User: The binder covers an acidic, mostly helical surface of the DUF4259 domain-containing protein from Corynebacterium.

Target sequence: MSNWDEFIFSEEDNADFLDELADLDGPDIAGALVDAVNVALREEQSGSVDYSVGLCAATVAAIWCGAPFSTATVADDHPFIRAHIGECPANLQEVALQLMDGEMERREDEEDLEAEGLETFVEALS

Starting minibinder: PPPGVSPEEQKQRLKEFRRARRKLSIARYRALGKASEGEKAAVEARYERDVAALRERYARYLQ

Predicted complex (target, then binder):
């Protein structure tokens, strides 16, 4: 059973998203993360690509807020993930928490047991 | 998928759409960083207009 971060970062569209951020500086990366989370919050369909990308962005925000993570290879391939630990903007943290709380509720309501440890990332955003 | 569009083509066009939307979002964020409080509404309105135009261009694939 994979951990939440391994699960969410392994999706092809999420890997593509992270690759596209690689050439941006920190403020632009934070803006792209906020946008991805907000797109997901509008998307009400949990199976959509935009929803998954938003969860990926929120997971990066949680790591910046101090969440422990298991995906060392992904973090090494995308240095911005480690570079801003301790520096999560408050507006990003707020929208990321909103999305992740919603995912926690969806998983409980739909009895979705795929991947474990989402609650650790939600706690870091709290 | 829409009539006459393979699943592979629709997937590729949607990837193009999402990449383009992300570039608009980055441009919005940069503009907000430079904008005075009075200019922020105009930045948001331009972004919404540009996204709407982009959605119209890709409308066939967004159904």
């Amino acid at each position: 059973m994979s951990n939440w971060d391994e699960f969410i970062f392994s999706e092809e569209d999420n890997a593509d998203f992270l690759d596209e951020l690689a050439d941006l500086d920190g403020p632009d990366i934070a803006g792209a993360l906020v946008d991805a989370v907000n797109v997901a919050l509008r998307e009400e369909q949990s199976g959509s690509v935009d929803y998954s990308v938003g969860l990926c962005a929120a997971t990066v925000a949680a790591i910046w807020c101090g969440a422990p993570f298991s995906t060392a290879t992904v973090a090494d391939d995308h240095p911005f993930i480690r570079a801003h630990i301790g520096e999560c903007p408050a507006n990003l943290q707020e929208v990321a928490l909103q999305l992740m709380d919603g995912e926690m509720e969806r998983r409980e309501d739909e009895e979705d047991l795929e991947a474990e440890g989402l609650e650790t990332f939600v706690e870091a955003l709290s | 998928p829409p009539p006459g569009v393979s699943p592979e083509e629709q997937k590729q066009r949607l990837k193009e759409f999402r990449r383009a939307r992300r570039k608009l979002s980055i441009a919005r964020y940069r503009a907000l960083g430079k904008a005075s409080e009075g200019e922020k509404a105009a930045v948001e309105a331009r972004y919404e207009r540009d996204v709407a135009a982009l959605r119209e261009r890709y409308a066939r694939y967004l159904q």

How does it sit there?

Advisor: Its first helix lays lysines and arginines against the target's aspartates and glutamates, with nonpolar contacts in between. Every structure and binding outcome here is computed rather than measured. Each variant is built on the running best and compared with it.

User: Binder Arg30 forms a salt bridge with target Asp28. Is arginine 30 to tyrosine an upgrade or a downgrade?

Advisor: A predicted downgrade. No reliable pose emerges, perhaps because tyrosine is a poor partner for that acid.

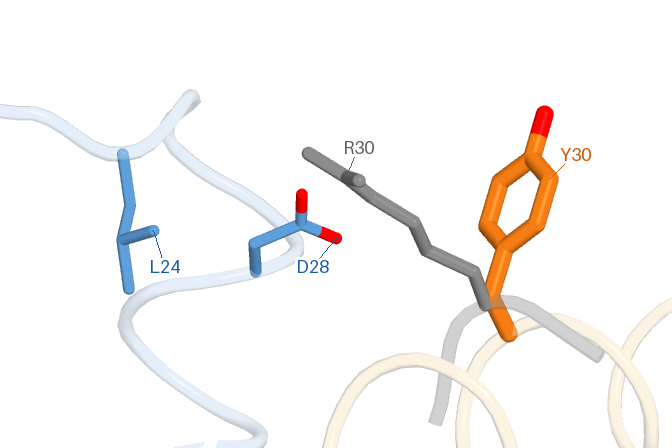
Arginine 30 to tyrosine near target Leu24 and Asp28, with the old side chain gray, the new one orange and target residues blue. Dashes in these pictures mark polar contacts in a single prediction; the discussion ignores those that don't recur across predictions.

User: Binder Lys15 pairs with target Glu12 and Asp16. What's the effect of lysine 15 to arginine?

Advisor: Neutral, as modelled. Both salt bridges persist, so either positive side chain seems to serve. Lysine stays.

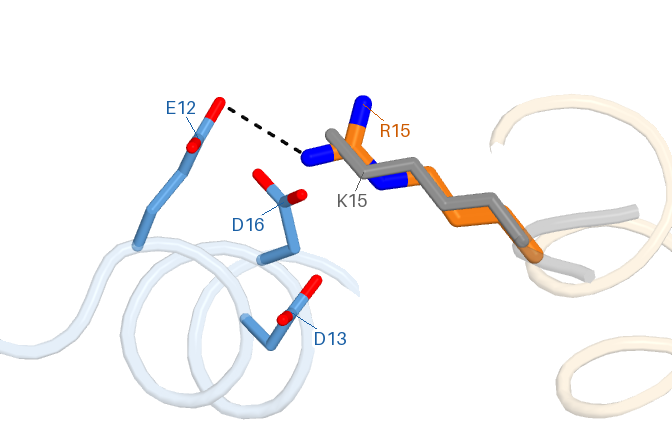
Lysine 15 to arginine near target Glu12, Asp13 and Asp16.

User: Binder Tyr29 rests on target Pro27 and Gly31. Would tyrosine 29 to glycine be an upgrade?

Advisor: Yes, a predicted upgrade, and the new running best. Glycine makes no lasting target contact, so the contacts leave the gain unexplained.

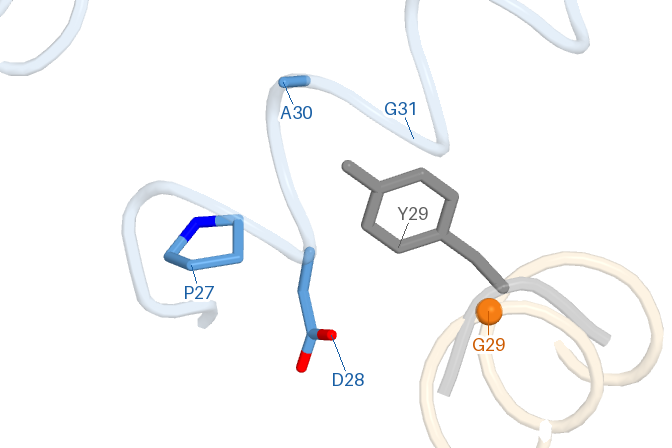
Tyrosine 29 to glycine near target Pro27, Asp28 and Gly31.

User: Binder Arg21 lies against target Val39 and pairs with Asp50. Does arginine 21 to asparagine damage binding?

Advisor: It does; predicted binding suffers badly, and the pose becomes uncertain. Short, neutral asparagine probably cannot both cover the valine and reach the acid.

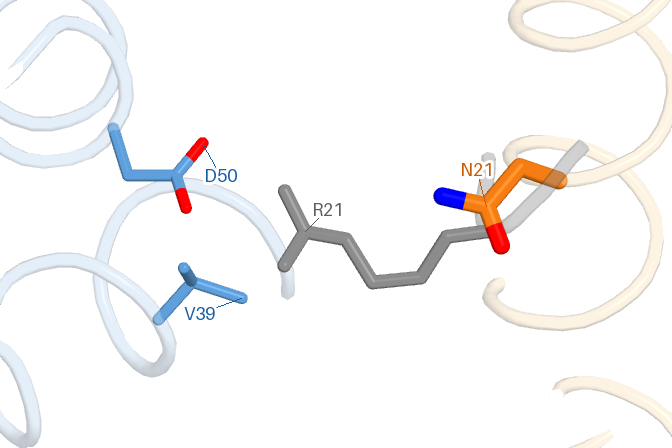
Arginine 21 to asparagine near target Val39 and Asp50.

User: Binder Arg18 pairs with target Asp13 and leans on Val49. Sort arginine 18 to lysine: stronger binder, weaker binder or no change.

Advisor: A much weaker binder in the prediction, with no dependable placement. The charge is unchanged, so arginine's broad, flat guanidinium group may be what matters.

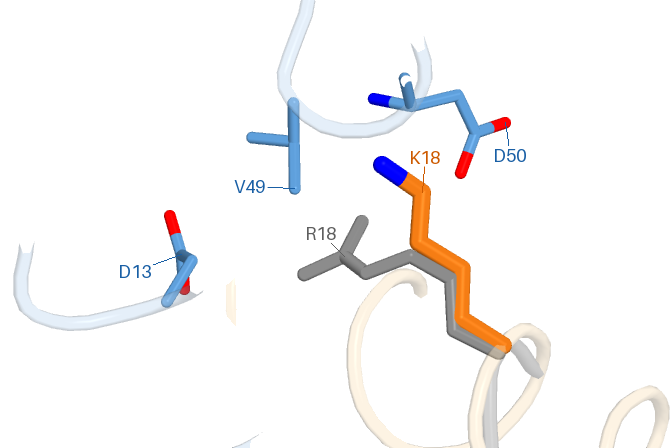
Arginine 18 to lysine, overlaid on the earlier pose, near target Asp13, Val49 and Asp50.

User: Binder Ile26 nestles against target Leu24 and Asp28. What's the verdict on isoleucine 26 to lysine?

Advisor: Strongly unfavorable: much weaker predicted binding, without a settled pose. Even on an acidic target, this spot beside a leucine seems to need nonpolar bulk.

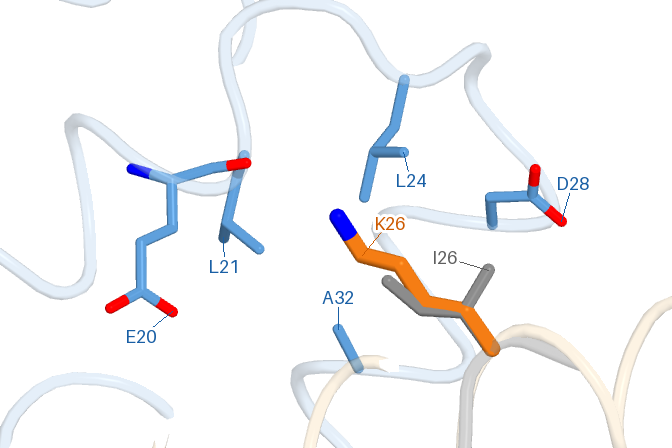
Isoleucine 26 to lysine, overlaid on the earlier pose, near target Leu21, Leu24 and Asp28.

User: Binder Ser25 touches and hydrogen-bonds to target Asp35. Is serine 25 to tyrosine an upgrade or a downgrade?

Advisor: A computed upgrade, and it is carried forward. The ring spreads over target Gly31, Val34 and Asp35. That wider coverage likely outweighs losing the hydrogen bond and binder Arg30's packing against target Asp28.

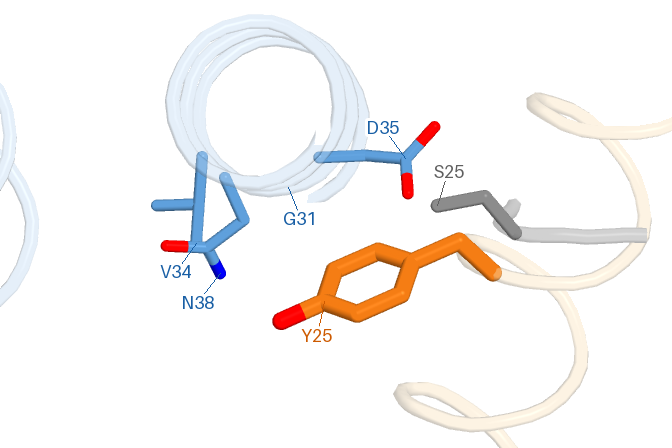
Serine 25 to tyrosine near target Gly31, Val34 and Asp35.

User: Now take lysine 15 to leucine, arginine 22 to glutamine, tyrosine 25 to arginine and isoleucine 26 to glutamate together. Binder Lys15 pairs with target Asp16, Arg22 meets Phe17 and Glu20, and Tyr25 and Ile26 pack as described. What's the effect?

Advisor: Sharply negative, as predicted, with no trustworthy pose. Removing two salt bridges and two packing side chains could all contribute, so no single mutation takes the blame.

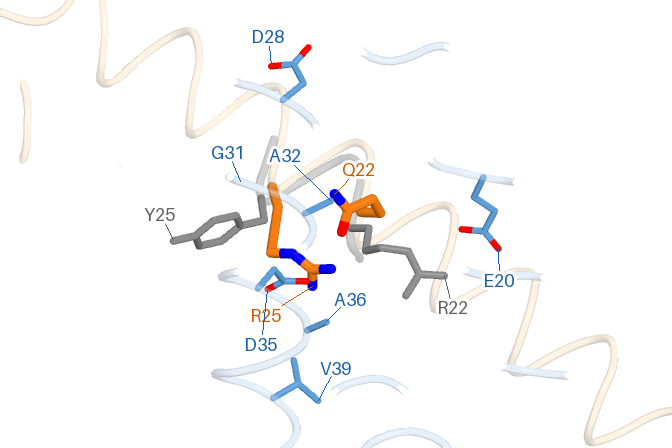
Tyrosine 25 to arginine and arginine 22 to glutamine, overlaid on the earlier pose, near target Glu20, Gly31 and Asp35.

User: Binder Ala27 has no lasting target contact. Would alanine 27 to glutamate be an upgrade?

Advisor: Yes, a modelled upgrade, and it joins the running best. Glutamate also stays clear of the target, so any benefit is presumably indirect.

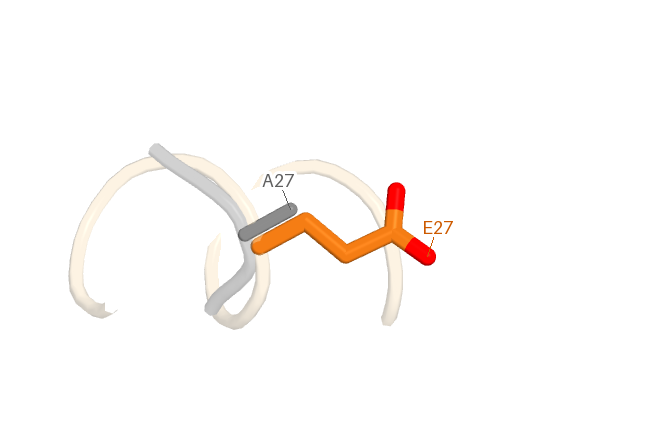
Alanine 27 to glutamate, with no target residue close enough to draw.

User: Binder Gly33 is also off the interface. Does glycine 33 to glutamate damage binding?

Advisor: It does; predicted binding suffers. The glutamate forms no steady target contact, and the interface offers no explanation.

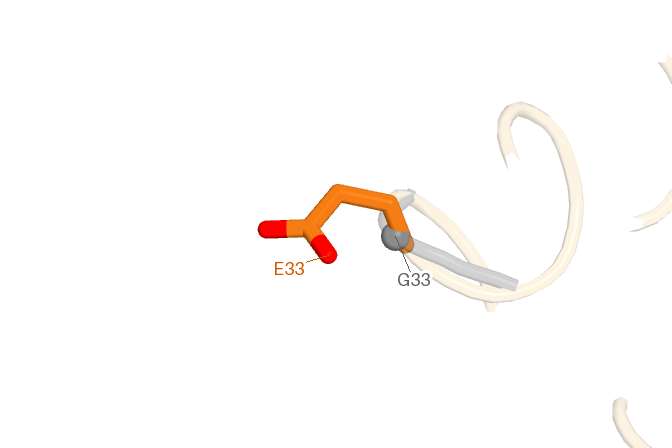
Glycine 33 to glutamate, with no target residue in range.

User: Binder Ile26 now touches target Leu24, Asp28 and Ala32. Is isoleucine 26 to valine a stronger binder, a weaker one or no change?

Advisor: A far weaker binder, by prediction. Valine keeps only Asp28, and binder Arg19 loses its salt bridge to target Glu20. One carbon shorter, valine apparently cannot reach the nonpolar patch.

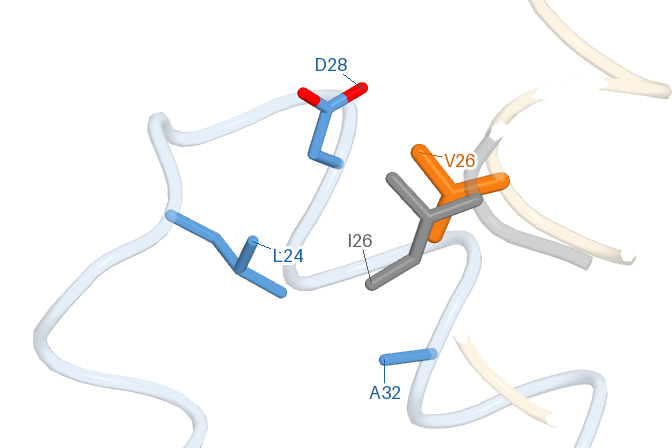
Isoleucine 26 to valine near target Leu24, Asp28 and Ala32.

User: Consider arginine 21 to isoleucine, arginine 22 to tyrosine, arginine 30 to tyrosine and tyrosine 47 to aspartate. The arginines pair with target Asp50, Glu20 and Asp28 respectively, while binder Tyr47, on the second helix, grazes target Asp35. What's the verdict?

Advisor: Strongly unfavorable: far weaker predicted binding and no reliable placement. Stripping three positive charges and adding a negative one plausibly suits this acidic surface poorly, though the effects cannot be separated.

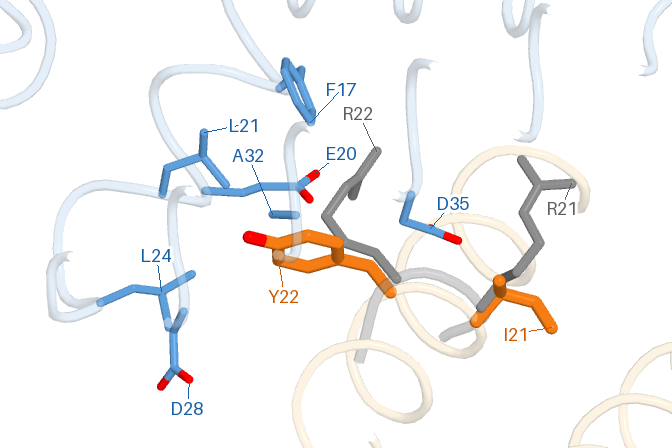
Arginine 22 to tyrosine and arginine 21 to isoleucine, overlaid on the earlier pose, near target Phe17, Glu20 and Asp35.

User: Binder Tyr25 covers target Gly31, Val34 and Asp35. Is tyrosine 25 to alanine an upgrade or a downgrade?

Advisor: A predicted downgrade. Alanine reaches only Asp35, supporting the idea that the ring's coverage matters.

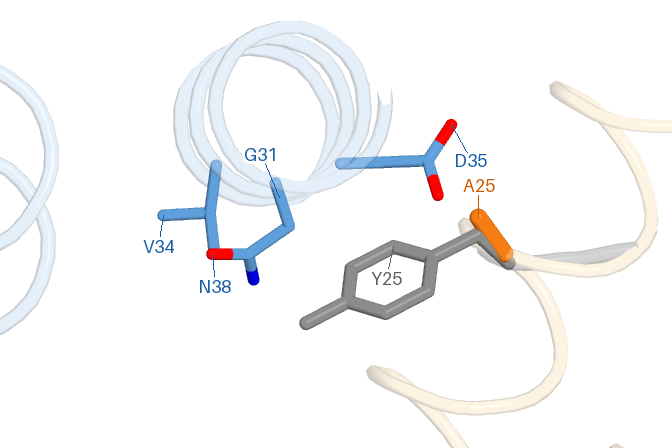
Tyrosine 25 to alanine near target Gly31, Val34 and Asp35.

User: Binder Arg55, on the second helix, makes no steady target contact. What's the effect of arginine 55 to glutamate?

Advisor: Neutral, as computed, so the running best stands. Glutamate is likewise out of contact, which probably makes the charge reversal harmless.

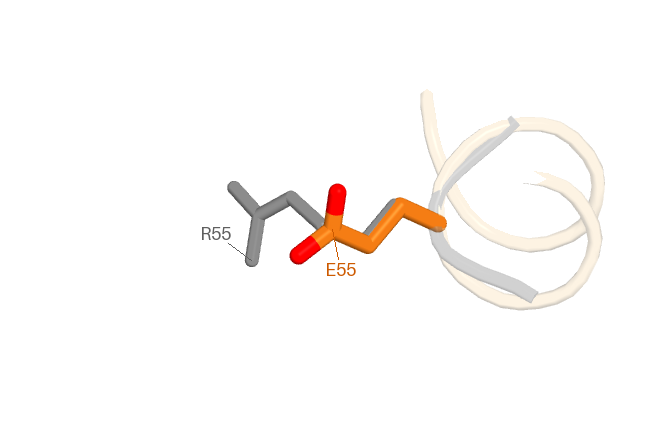
Arginine 55 to glutamate, with no target residue nearby.

User: Binder Arg22 lies on target Phe17 and Ala32 and pairs with Glu20. Would arginine 22 to glutamate be an upgrade?

Advisor: No, a large predicted downgrade. Glutamate sits near target Glu20 and Asp35, which likely repel it. Binder Arg18 and Arg21 gain salt bridges to those two acids respectively, but Arg18 leaves target Val49 and binder Arg19 lets go of Glu20.

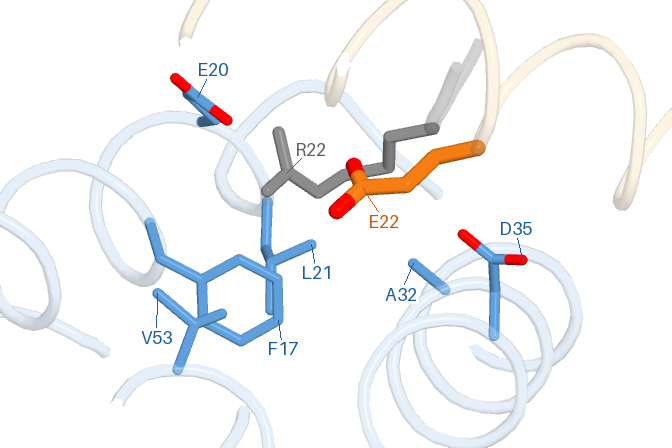
Arginine 22 to glutamate near target Phe17, Glu20 and Asp35.

User: Combine glycine 29 to asparagine, arginine 30 to histidine, glycine 33 to glutamate and arginine 55 to glutamate. Of these binder residues, only Arg30 holds the target, packing and pairing with Asp28. Does the set damage binding?

Advisor: It doesn't; predicted binding improves, and all four enter the running best. His30 packs against and hydrogen-bonds to target Asp28, Asn29 brushes target Gly31, and neither glutamate makes steady contact. No single mutation earns the credit. Alone, Glu33 is predicted to hurt and Glu55 to change little, so context may matter.

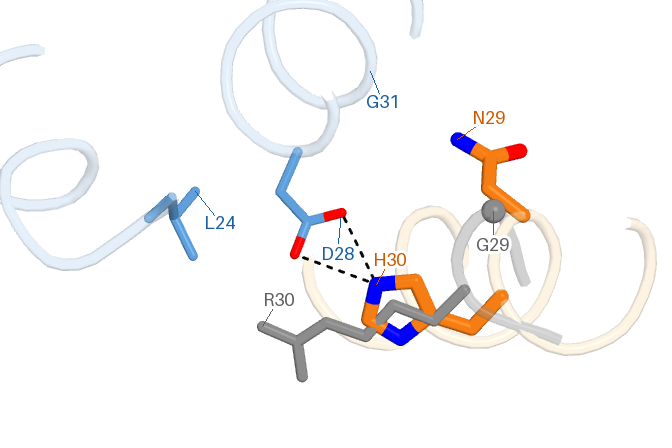
Arginine 30 to histidine and glycine 29 to asparagine near target Leu24, Asp28 and Gly31.

User: Binder Tyr25 still covers target Gly31, Val34 and Asp35. Which bin takes tyrosine 25 to arginine alone: stronger, weaker or no change?

Advisor: Much weaker, in the prediction, with no settled pose. Despite the nearby aspartate, a flexible charged chain seems a poor substitute for a ring lying over glycine and valine.

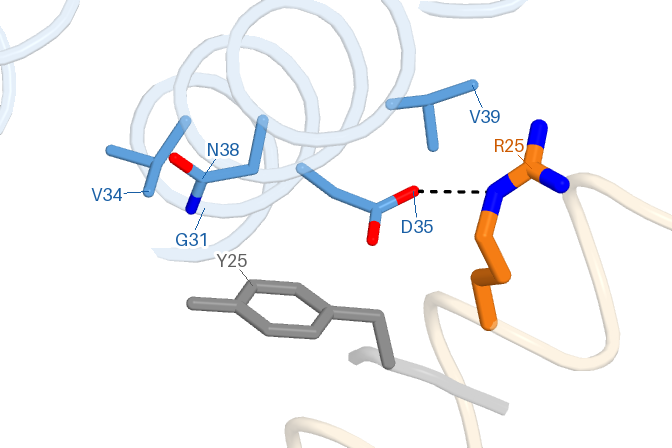
Tyrosine 25 to arginine near target Gly31, Val34 and Asp35.

User: Take lysine 11 to phenylalanine, arginine 19 to leucine, arginine 21 to leucine and tyrosine 25 to tryptophan. The first three pair with target Glu12, Glu20 and Asp50 respectively, and Tyr25 packs as before. What's the verdict?

Advisor: Strongly unfavorable: much weaker predicted binding and an uncertain pose. Losing three salt bridges is a plausible cause, and tryptophan cannot be judged separately.

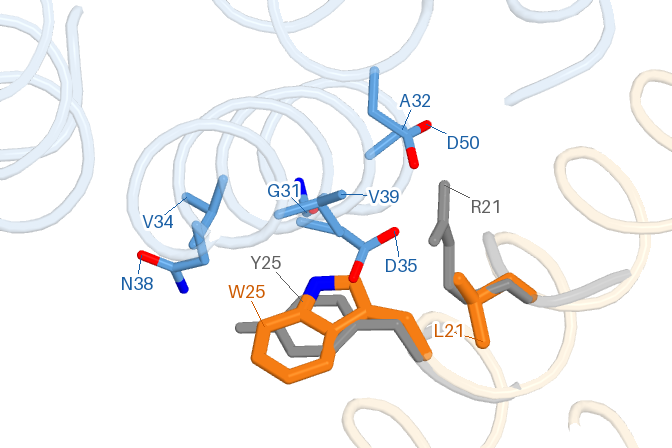
Tyrosine 25 to tryptophan and arginine 21 to leucine, overlaid on the earlier pose, near target Val34, Asp35, Val39 and Asp50.

User: Which design comes out best overall?

Advisor: The one carrying Tyr25, Glu27, Asn29, His30, Glu33 and Glu55. It is predicted to bind far better than the start, with a confidently modelled interface.

Final sequence: PPPGVSPEEQKQRLKEFRRARRKLYIERNHALEKASEGEKAAVEARYERDVAALEERYARYLQ

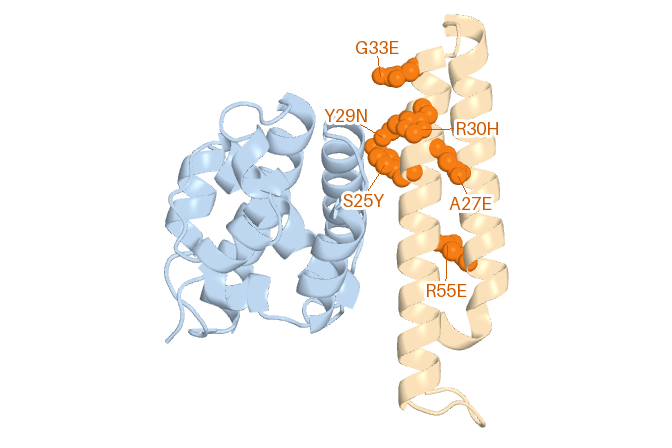
The final complex, with the target pale blue, the binder pale orange and side chains that differ from the start as orange spheres.

User: What does this target want from a binder?

Advisor: The predictions favor a helix that pairs positive charges with the target's acids and covers its nonpolar patches. Arginine suits binder position 18 against target Val49, 21 against Val39 and Asp50, and 22 against Phe17, Ala32 and Glu20. Binder Lys11, Lys15 and Arg19 add salt bridges to target Glu12, Asp16 and Glu20, though only position 15 is varied alone, and it accepts arginine too.

They also favor tyrosine at binder position 25, over target Gly31, Val34 and Asp35, and isoleucine at 26, against target Leu24. Position 30 appears to want a polar partner for target Asp28, such as arginine or, in the final combination, histidine.

They disfavor lysine at 18, asparagine at 21, an acid at 22, alanine or arginine at 25, lysine or valine at 26, tyrosine at 29 or 30, and removing several salt bridges at once.